Side-chain substitutions in a minibinder against a response regulator receiver protein

A tyrosine, with its broad aromatic ring and hydrogen-bonding hydroxyl, stood near the start of a helix in the target, a response regulator receiver protein from Chloroflexota. Beside it lay a hydrophobic patch with a largely acidic rim.

Target sequence: MQYMTESMTETAQEQMWQSEPSTEELAAGAPQSAEDKTILIVEDDDYIGSMLVEALRQETPYRPLLVNDGMQALTLVKQVKPCLIITDYRLPLMNGIELYDRLHTLNELAETPTIMMSAYLPPQEEMRKRNLVALNKPFELDEFLDKVDSLLQC

Starting design, a 72-residue minibinder: SLRRELRKTKEIRDRVIPKLPKTTKRLEEVRAAGDPALAEEEANLIWPISFLTRLFERVVRAIERLEAEIAQ

Backbone model:
Amino acid sequence: MQYMTESMTETAQEQMWQSEPSTEELAAGAPQSAEDKTILIVEDDDYIGSMLVEALRQETPYRPLLVNDGMQALTLVKQVKPCLIITDYRLPLMNGIELYDRLHTLNELAETPTIMMSAYLPPQEEMRKRNLVALNKPFELDEFLDKVDSLLQC
Amino acid sequence: SLRRELRKTKEIRDRVIPKLPKTTKRLEEVRAAGDPALAEEEANLIWPISFLTRLFERVVRAIERLEAEIAQ
């Protein structure tokens, strides 16, 4: 018998690495978990973005969604209302402050908290005018998670 | 269910595991090149190593806790 996806003993404890949806996933018809609630990550570096996604998958019940620029973010929020937005300041095509301003004009997102990640902070005046929370690069996992936990409200 | 949570956590472990060797290898290459134009890339390789190491530690501990709970 060849089942080996590396050991799927105990199989829930066993690794099944076909990424197919499980029977449990299909049977969970009623949305009653935070999986219906999302965290939007806007980061053009896929390595950094996927790292943050895995941290949020592990440490929160929320579904992280990664996009690589502000236009993708603006398109996504037409269909999904995130509970928290995490954006880099430096993005292709528009910076994170411009993205914040465009997202903030949407009524559904007017109260949505936003973390801005930056190696060099935007001018302090621009940060104070907006209700943005800064996260200076470099940051460690615990600092990231503490900031996220302090802002998740939905 | 605990078994579903364990499976999800093991999937996270498996996505995190390969990031560290790739990052370490790229960092060694960037440092060997000695090119000042790569300074930003070097910085972006260094700090994720610490972040990912801590994440891996949390993931492994979560797996251990879940396995212990299931064994009860």
């Amino acid at each position: 018998m060849q089942y080996m996806t590396e050991s799927m003993t105990e199989t829930a404890q066993e690794q099944m690495w076909q990424s197919e949806p499980s029977t449990e996933e299909l049977a969970a018809g009623a949305p009653q978990s935070a999986e219906d609630k999302t965290i939007l990550i806007v980061e053009d570096d896929d390595y950094i973005g996927s790292m943050l996604v895995e941290a949020l998958r592990q440490e929160t019940p929320y579904r992280p969604l990664l996009v690589n620029d502000g236009m993708q973010a603006l398109t996504l929020v037409k269909q999904v209302k995130p509970c928290l937005i995490i954006t880099d300041y430096r993005l292709p095509l528009m910076n994170g402050i411009e993205l914040y301003d465009r997202l903030h004009t949407l009524n559904e997102l007017a109260e949505t908290p936003t973390i801005m990640m930056s190696a060099y902070l935007p001018p302090q005046e621009e940060m104070r005018k907006r209700n943005l929370v800064a996260l200076n690069k470099p940051f460690e996992l615990d600092e990231f998670l503490d900031k996220v936990d302090s802002l998740l409200q939905c | 269910s605990l078994r579903r949570e364990l499976r999800k956590t093991k999937e996270i472990r498996d996505r995190v595991i390969p990031k560290l060797p790739k990052t370490t290898k790229r960092l060694e290459e960037v440092r060997a090149a000695g090119d000042p134009a790569l300074a930003e890339e070097e910085a972006n390789l260094i700090w994720p190593i610490s972040f990912l190491t801590r994440l891996f530690e949390r993931v492994v501990r979560a797996i251990e806790r879940l396995e212990a709970e299931i064994a009860q």

All structures and binding effects described here were computed from models, and none was measured.

In the starting complex, the binder's second helix laid W47, P48, F51, L52 and L55 across a target surface that included I48, M51, A55, F139 and L141. Binder R54 and R58 formed salt bridges at the rim. From the first helix, K19 and T23 met the target's tyrosine, Y47. Each mutant was compared with its parent, the best design available at that point.

1. S1T was predicted to be neutral. Neither serine nor threonine made lasting contact with the target from this loop position at the binder's amino terminus. The modelled pose shifted, but the starting design remained the parent.

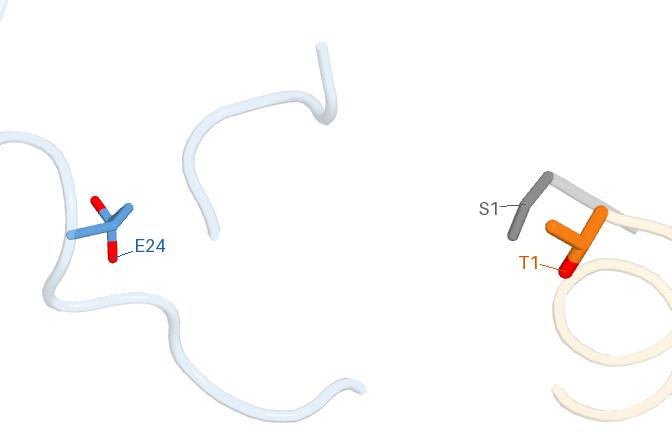
S1T is shown with target E24, with the old side chain in gray, the new one in orange and the target in blue. In every panel, a dashed line is a polar contact in that particular model; the text follows the consensus of the predictions, so the two can differ.

2. K19L/V59I ranked level with the parent and was not retained. In the first helix, leucine preserved the lysine's packing against target Y47 and S50 but lost the hydrogen bonds to both. In the second, isoleucine lay against target Q58 as valine had. The binder moved, and its R58 lost contact with target L141. The hydrogen bonds of K19 appeared dispensable, unless other changes had offset their loss.

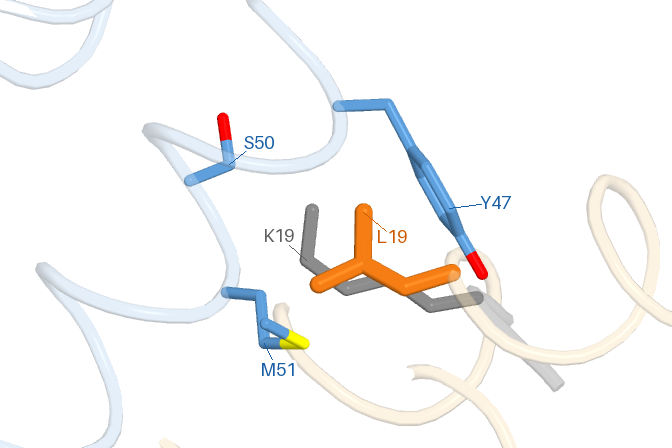
K19L is shown with target Y47, S50 and M51.

3. T23Y ranked better and became the new parent. Threonine in the first helix had both touched and hydrogen-bonded to target Y47, whereas the new tyrosine only packed against it. The binder settled into a different pose, in which its K19 lost packing against target Y47 and S50 and the backbone hydrogen bond to Y47. In exchange, binder E41 gained packing and a hydrogen bond with Y47, and binder N44 formed a hydrogen bond to target D45. The benefit may have come from pairing two aromatic rings, from the added contacts of the second helix, or from both.

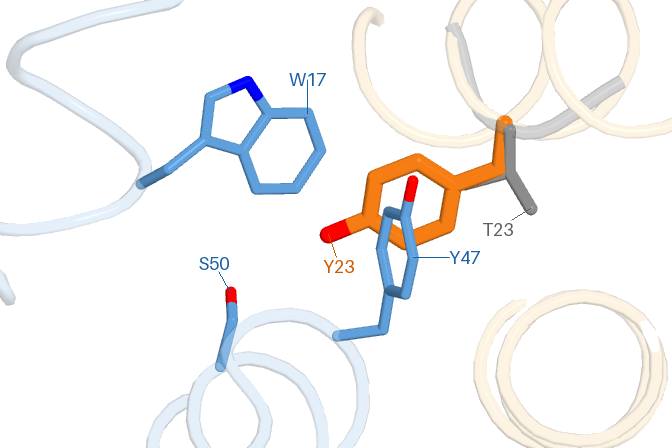
T23Y is shown with target W17, Y47 and S50, with the old binder superimposed on the new pose.

4. L45M/A62L was predicted to be strongly deleterious and was discarded. Both substitutions lay in the second helix. Methionine rested against target Y47 as leucine had, and residue 62 only grazed target Q58 before and after. These contacts did not explain the decline, and neither substitution could be blamed individually.

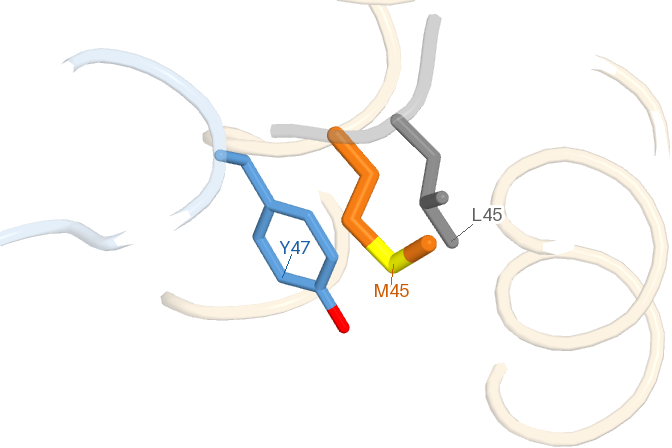
L45M is shown with target Y47.

5. L55N was expected to be a much weaker binder, so the parent stood. From the second helix, leucine had fitted against target E54, A55, Q58 and L141. Asparagine replaced this packing with a hydrogen bond to Q58. The pose also changed, removing the packing of binder I12, R15 and F51 against target R57, E54 and F139, respectively. Although close to leucine in size, a polar amide is costly to remove from water, and its hydrogen bond probably could not repay the lost nonpolar contact.

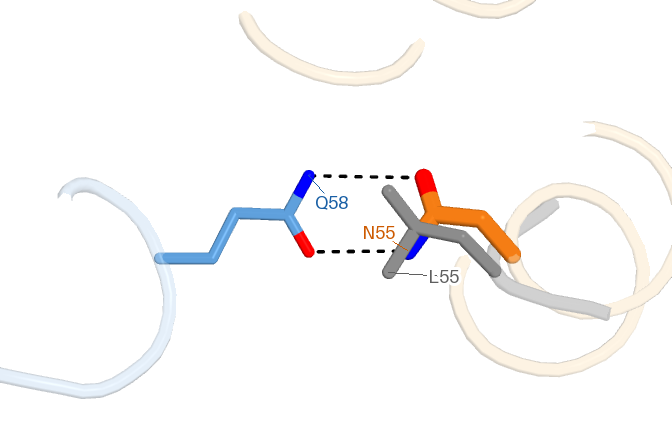
L55N is shown with target Q58, with the old binder superimposed on the new pose.

6. L45F/L55Y ranked far worse and was also rejected. In the parent, binder L45 had touched target Y47, while L55 had occupied the site between target A55 and L141. The mutant could not be placed reliably on the target, so its contacts were unknown. One or both aromatic rings may have been too bulky for the space a leucine had filled.

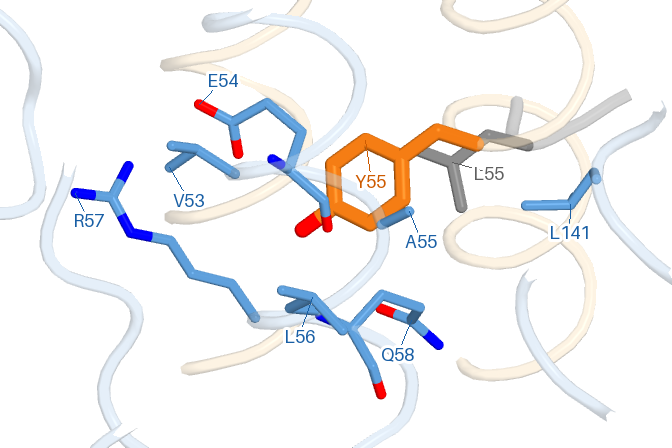
L55Y is shown on the parent's pose, among target residues including E54, A55, Q58 and L141.

7. T53A left the ranking essentially unchanged and was not adopted. Although residue 53 belonged to the binder's second helix, neither threonine nor alanine engaged the target consistently. Trimming this side chain therefore removed nothing evident from the interface.

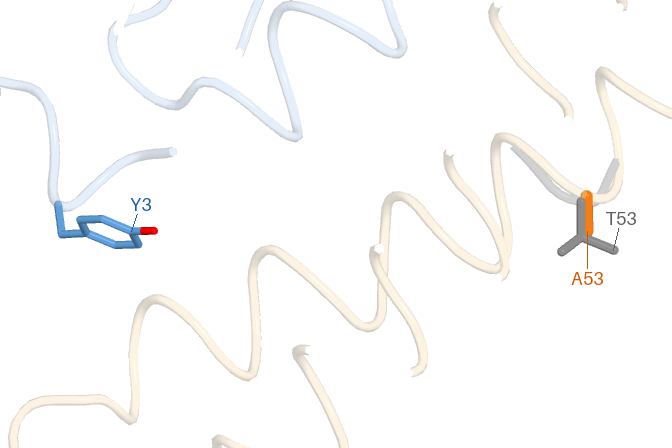
T53A is shown with target Y3.

8. R26Y/W47V was predicted to be highly deleterious and was dropped. In the second helix, tryptophan had covered target I48, M51, K137, P138 and F139 and hydrogen-bonded to the F139 backbone. Valine reached only I48, M51 and P138. In the first helix, residue 26 exchanged a glancing contact with target Y47 for packing against target M1. Binder E41 also lost its hold on Y47. New contacts from binder S50 to target E140 and from binder F51 to target L52 did not compensate. Poorer coverage of the target loop by the short valine was a plausible cause, although W47V was not tested alone.

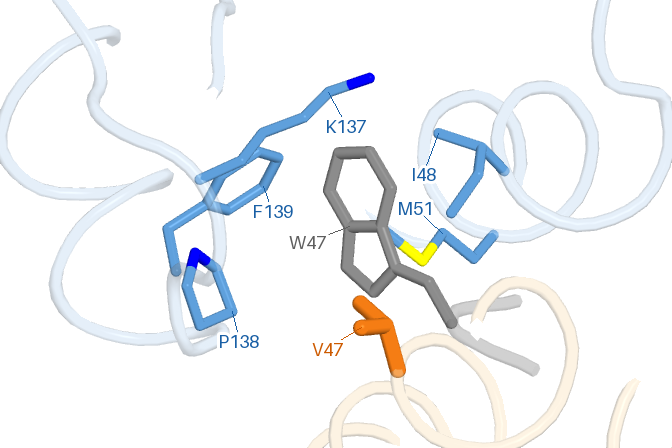
W47V is shown with target I48, M51, K137, P138 and F139.

9. L55F ranked far below the parent, and leucine was kept. Phenylalanine met the same target residues, E54, A55, Q58 and L141, and binder T9 even gained a hydrogen bond to Q58, so the contacts alone offered no explanation. Taken with L55N, the result suggested that this site was sensitive to shape as well as polarity, accommodating a branched aliphatic group more readily than a large, flat ring.

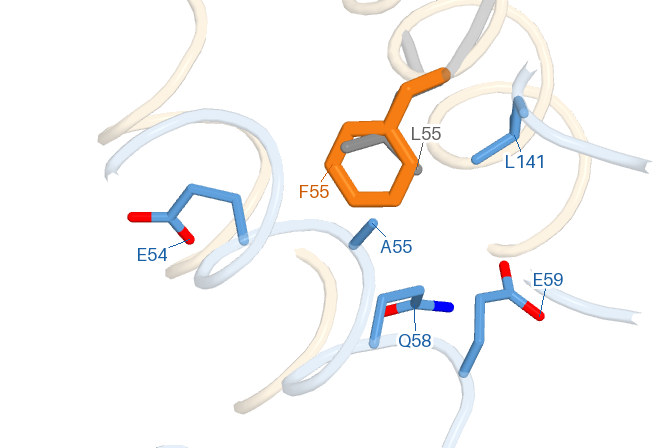
L55F is shown with target E54, A55, Q58, E59 and L141, with the old binder superimposed on the new pose.

10. E41L was expected to bind about as well as the parent and was not carried forward. Leucine maintained the packing of this second-helix position against target Y47 but could not reproduce the glutamate's hydrogen bond. Either that bond contributed little, or nonpolar contact with the ring made up for it.

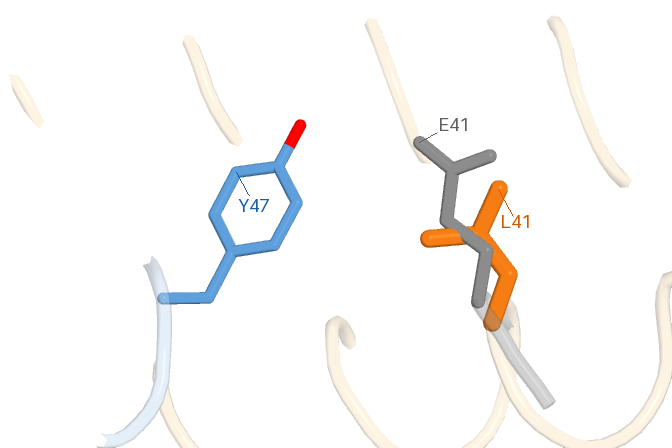
E41L is shown with target Y47.

11. W47H/P48A was predicted to be beneficial, and both substitutions joined T23Y in the parent. Histidine, although smaller than tryptophan, retained the contacts with target I48, M51, K137, P138 and F139, including the hydrogen bond to the F139 backbone. Alanine kept the proline's contact with target Y47 but gave up I48 and M51, while binder F51 gained packing against target L52. Histidine may have done the tryptophan's job more compactly, and replacing proline may have steadied the second helix by restoring a backbone NH group. The two contributions could not be separated.

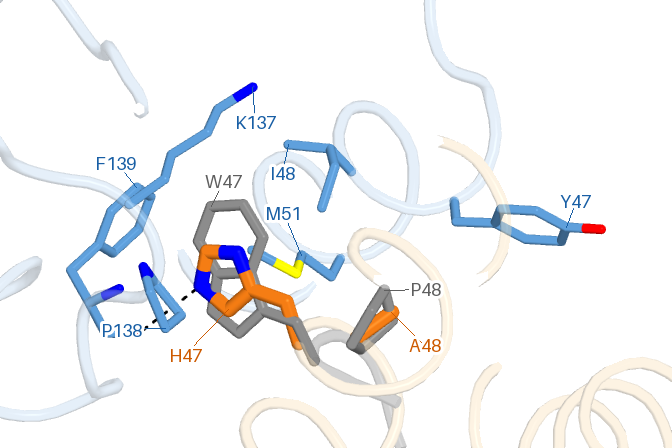
W47H/P48A is shown with target Y47, I48, M51, K137, P138 and F139.

12. T9S/H47F ranked alongside the new parent without displacing it. In a shifted pose, phenylalanine covered the same target residues as histidine but had no donor for the F139 backbone. Serine in the first helix hydrogen-bonded to target Q58, which threonine had scarcely reached. Comparison with the valine mutant suggested that a ring at binder position 47 mattered more than its hydrogen bond, though the serine could have masked a loss.

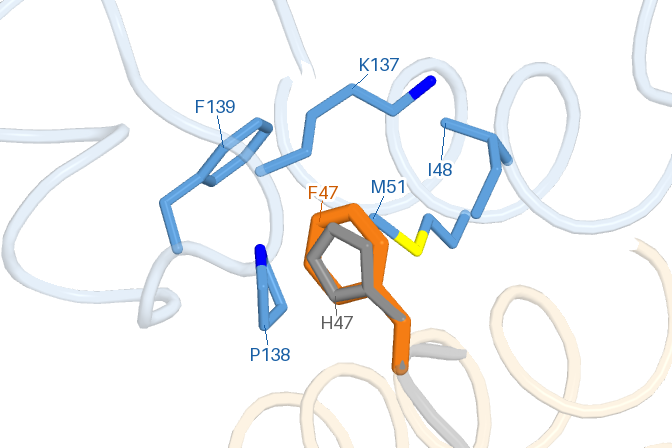
H47F is shown with target I48, M51, K137, P138 and F139, with the old binder superimposed on the new pose.

13. R26D had no appreciable predicted effect and was set aside. Arginine in the first helix had only brushed target Y47, whereas aspartate packed against it and formed a hydrogen bond. At the same time, binder E41 lost its own hydrogen bond to Y47. The tyrosine seemed to have traded one carboxylate partner for another without net gain.

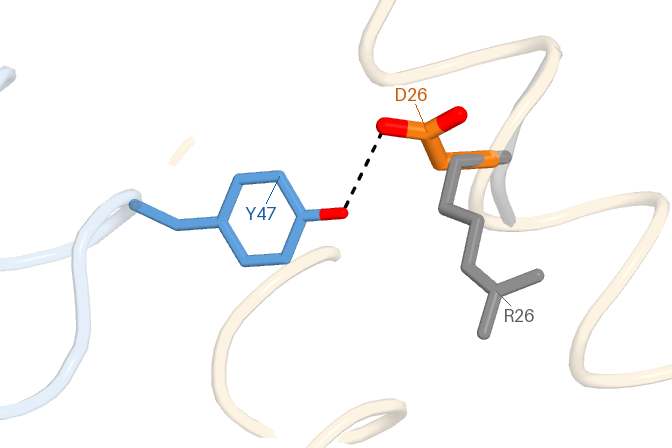
R26D is shown with target Y47, with the old binder superimposed on the new pose.

14. E40Q/F51V was predicted to be neutral, leaving the parent in place. Both positions lay in the second helix. Glutamine abolished the salt bridge from binder E40 to target R90. Phenylalanine had contacted target M51, L52, A55, F139, E140, L141 and F144, of which valine kept only M51 and L141. Binder A48 gained contact with target M51, while binder R58 lost its packing against L141. The contacts did not explain why such extensive losses were tolerated.

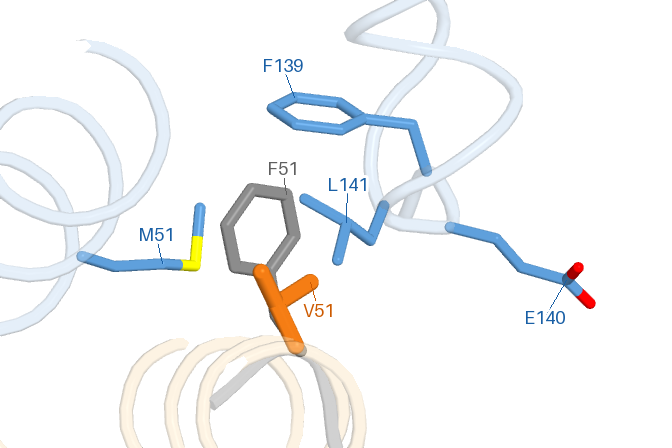
F51V is shown with target M51, F139, E140 and L141, with the old binder superimposed on the new pose.

15. R58K ranked about the same as the parent, which kept its arginine. From the second helix, that arginine had formed salt bridges to target E59 and D142 while lying against L141. Lysine preserved the interactions with D142 and L141 but lost E59. The bridge to E59 apparently added little, as is common for ion pairs exposed to water.

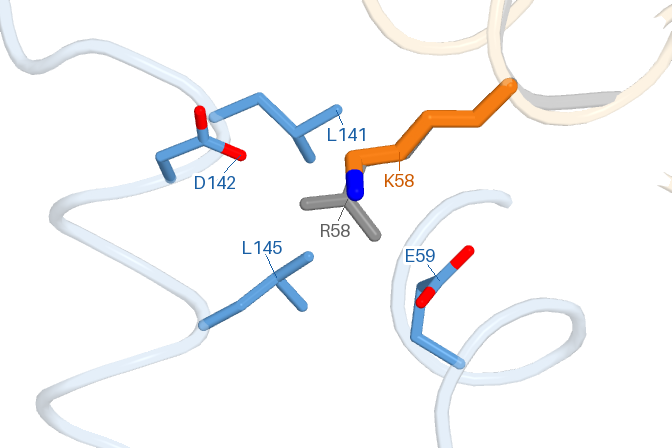
R58K is shown with target E59, L141, D142 and L145.

16. R54H was expected to be neither a stronger nor a weaker binder and was not retained. One helical turn from binder R58, histidine still packed against target L141 but lacked the arginine's salt bridges to E140 and D142. This again suggested that individual charge pairs at the acidic rim were dispensable.

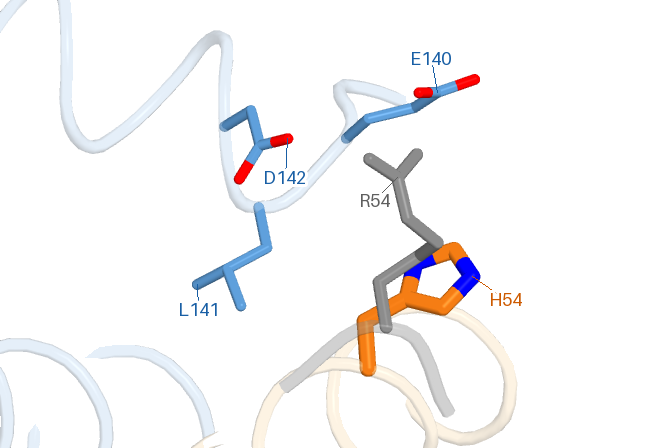
R54H is shown with target E140, L141 and D142.

The best design overall was T23Y/W47H/P48A. It ranked far better than the starting design, and its interface was predicted with confidence.

Final sequence: SLRRELRKTKEIRDRVIPKLPKYTKRLEEVRAAGDPALAEEEANLIHAISFLTRLFERVVRAIERLEAEIAQ

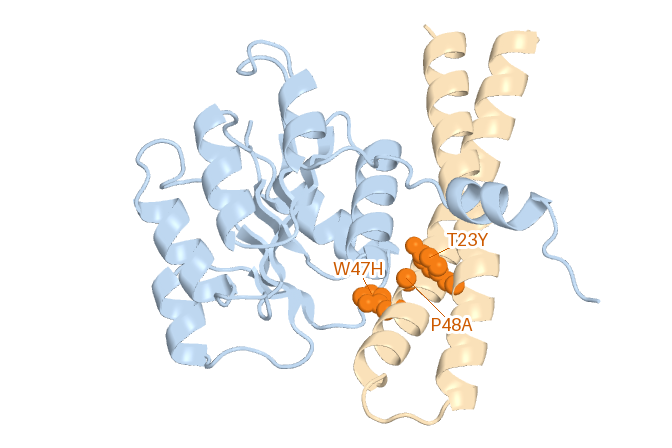
The final complex is shown with the target in pale blue, the binder in pale orange and the side chains introduced by T23Y/W47H/P48A as orange spheres.

Against this target, the predictions favored a binder whose second helix covered the hydrophobic patch with closely fitting side chains. The clearest preference was for leucine at binder position 55, against target A55 and L141, where both polar and aromatic replacements fared badly. At binder position 47, they favored a ring spanning target I48, M51 and the K137 to F139 loop, best realized as histidine together with alanine at 48. Target Y47 was best served by tyrosine at binder position 23, with binder E41, L45 and A48 alongside.

Binder F51 made broad contacts, and E40, R54 and R58 supplied complementary charges, but each tolerated the replacement tried. Added hydrogen bonds did not reliably improve the ranking. The predictions argued against asparagine or a bulky ring at binder position 55. Less certainly, because the evidence came from double mutants, they also argued against shrinking residue 47 to valine, replacing L45, or introducing tyrosine at 26 or leucine at 62.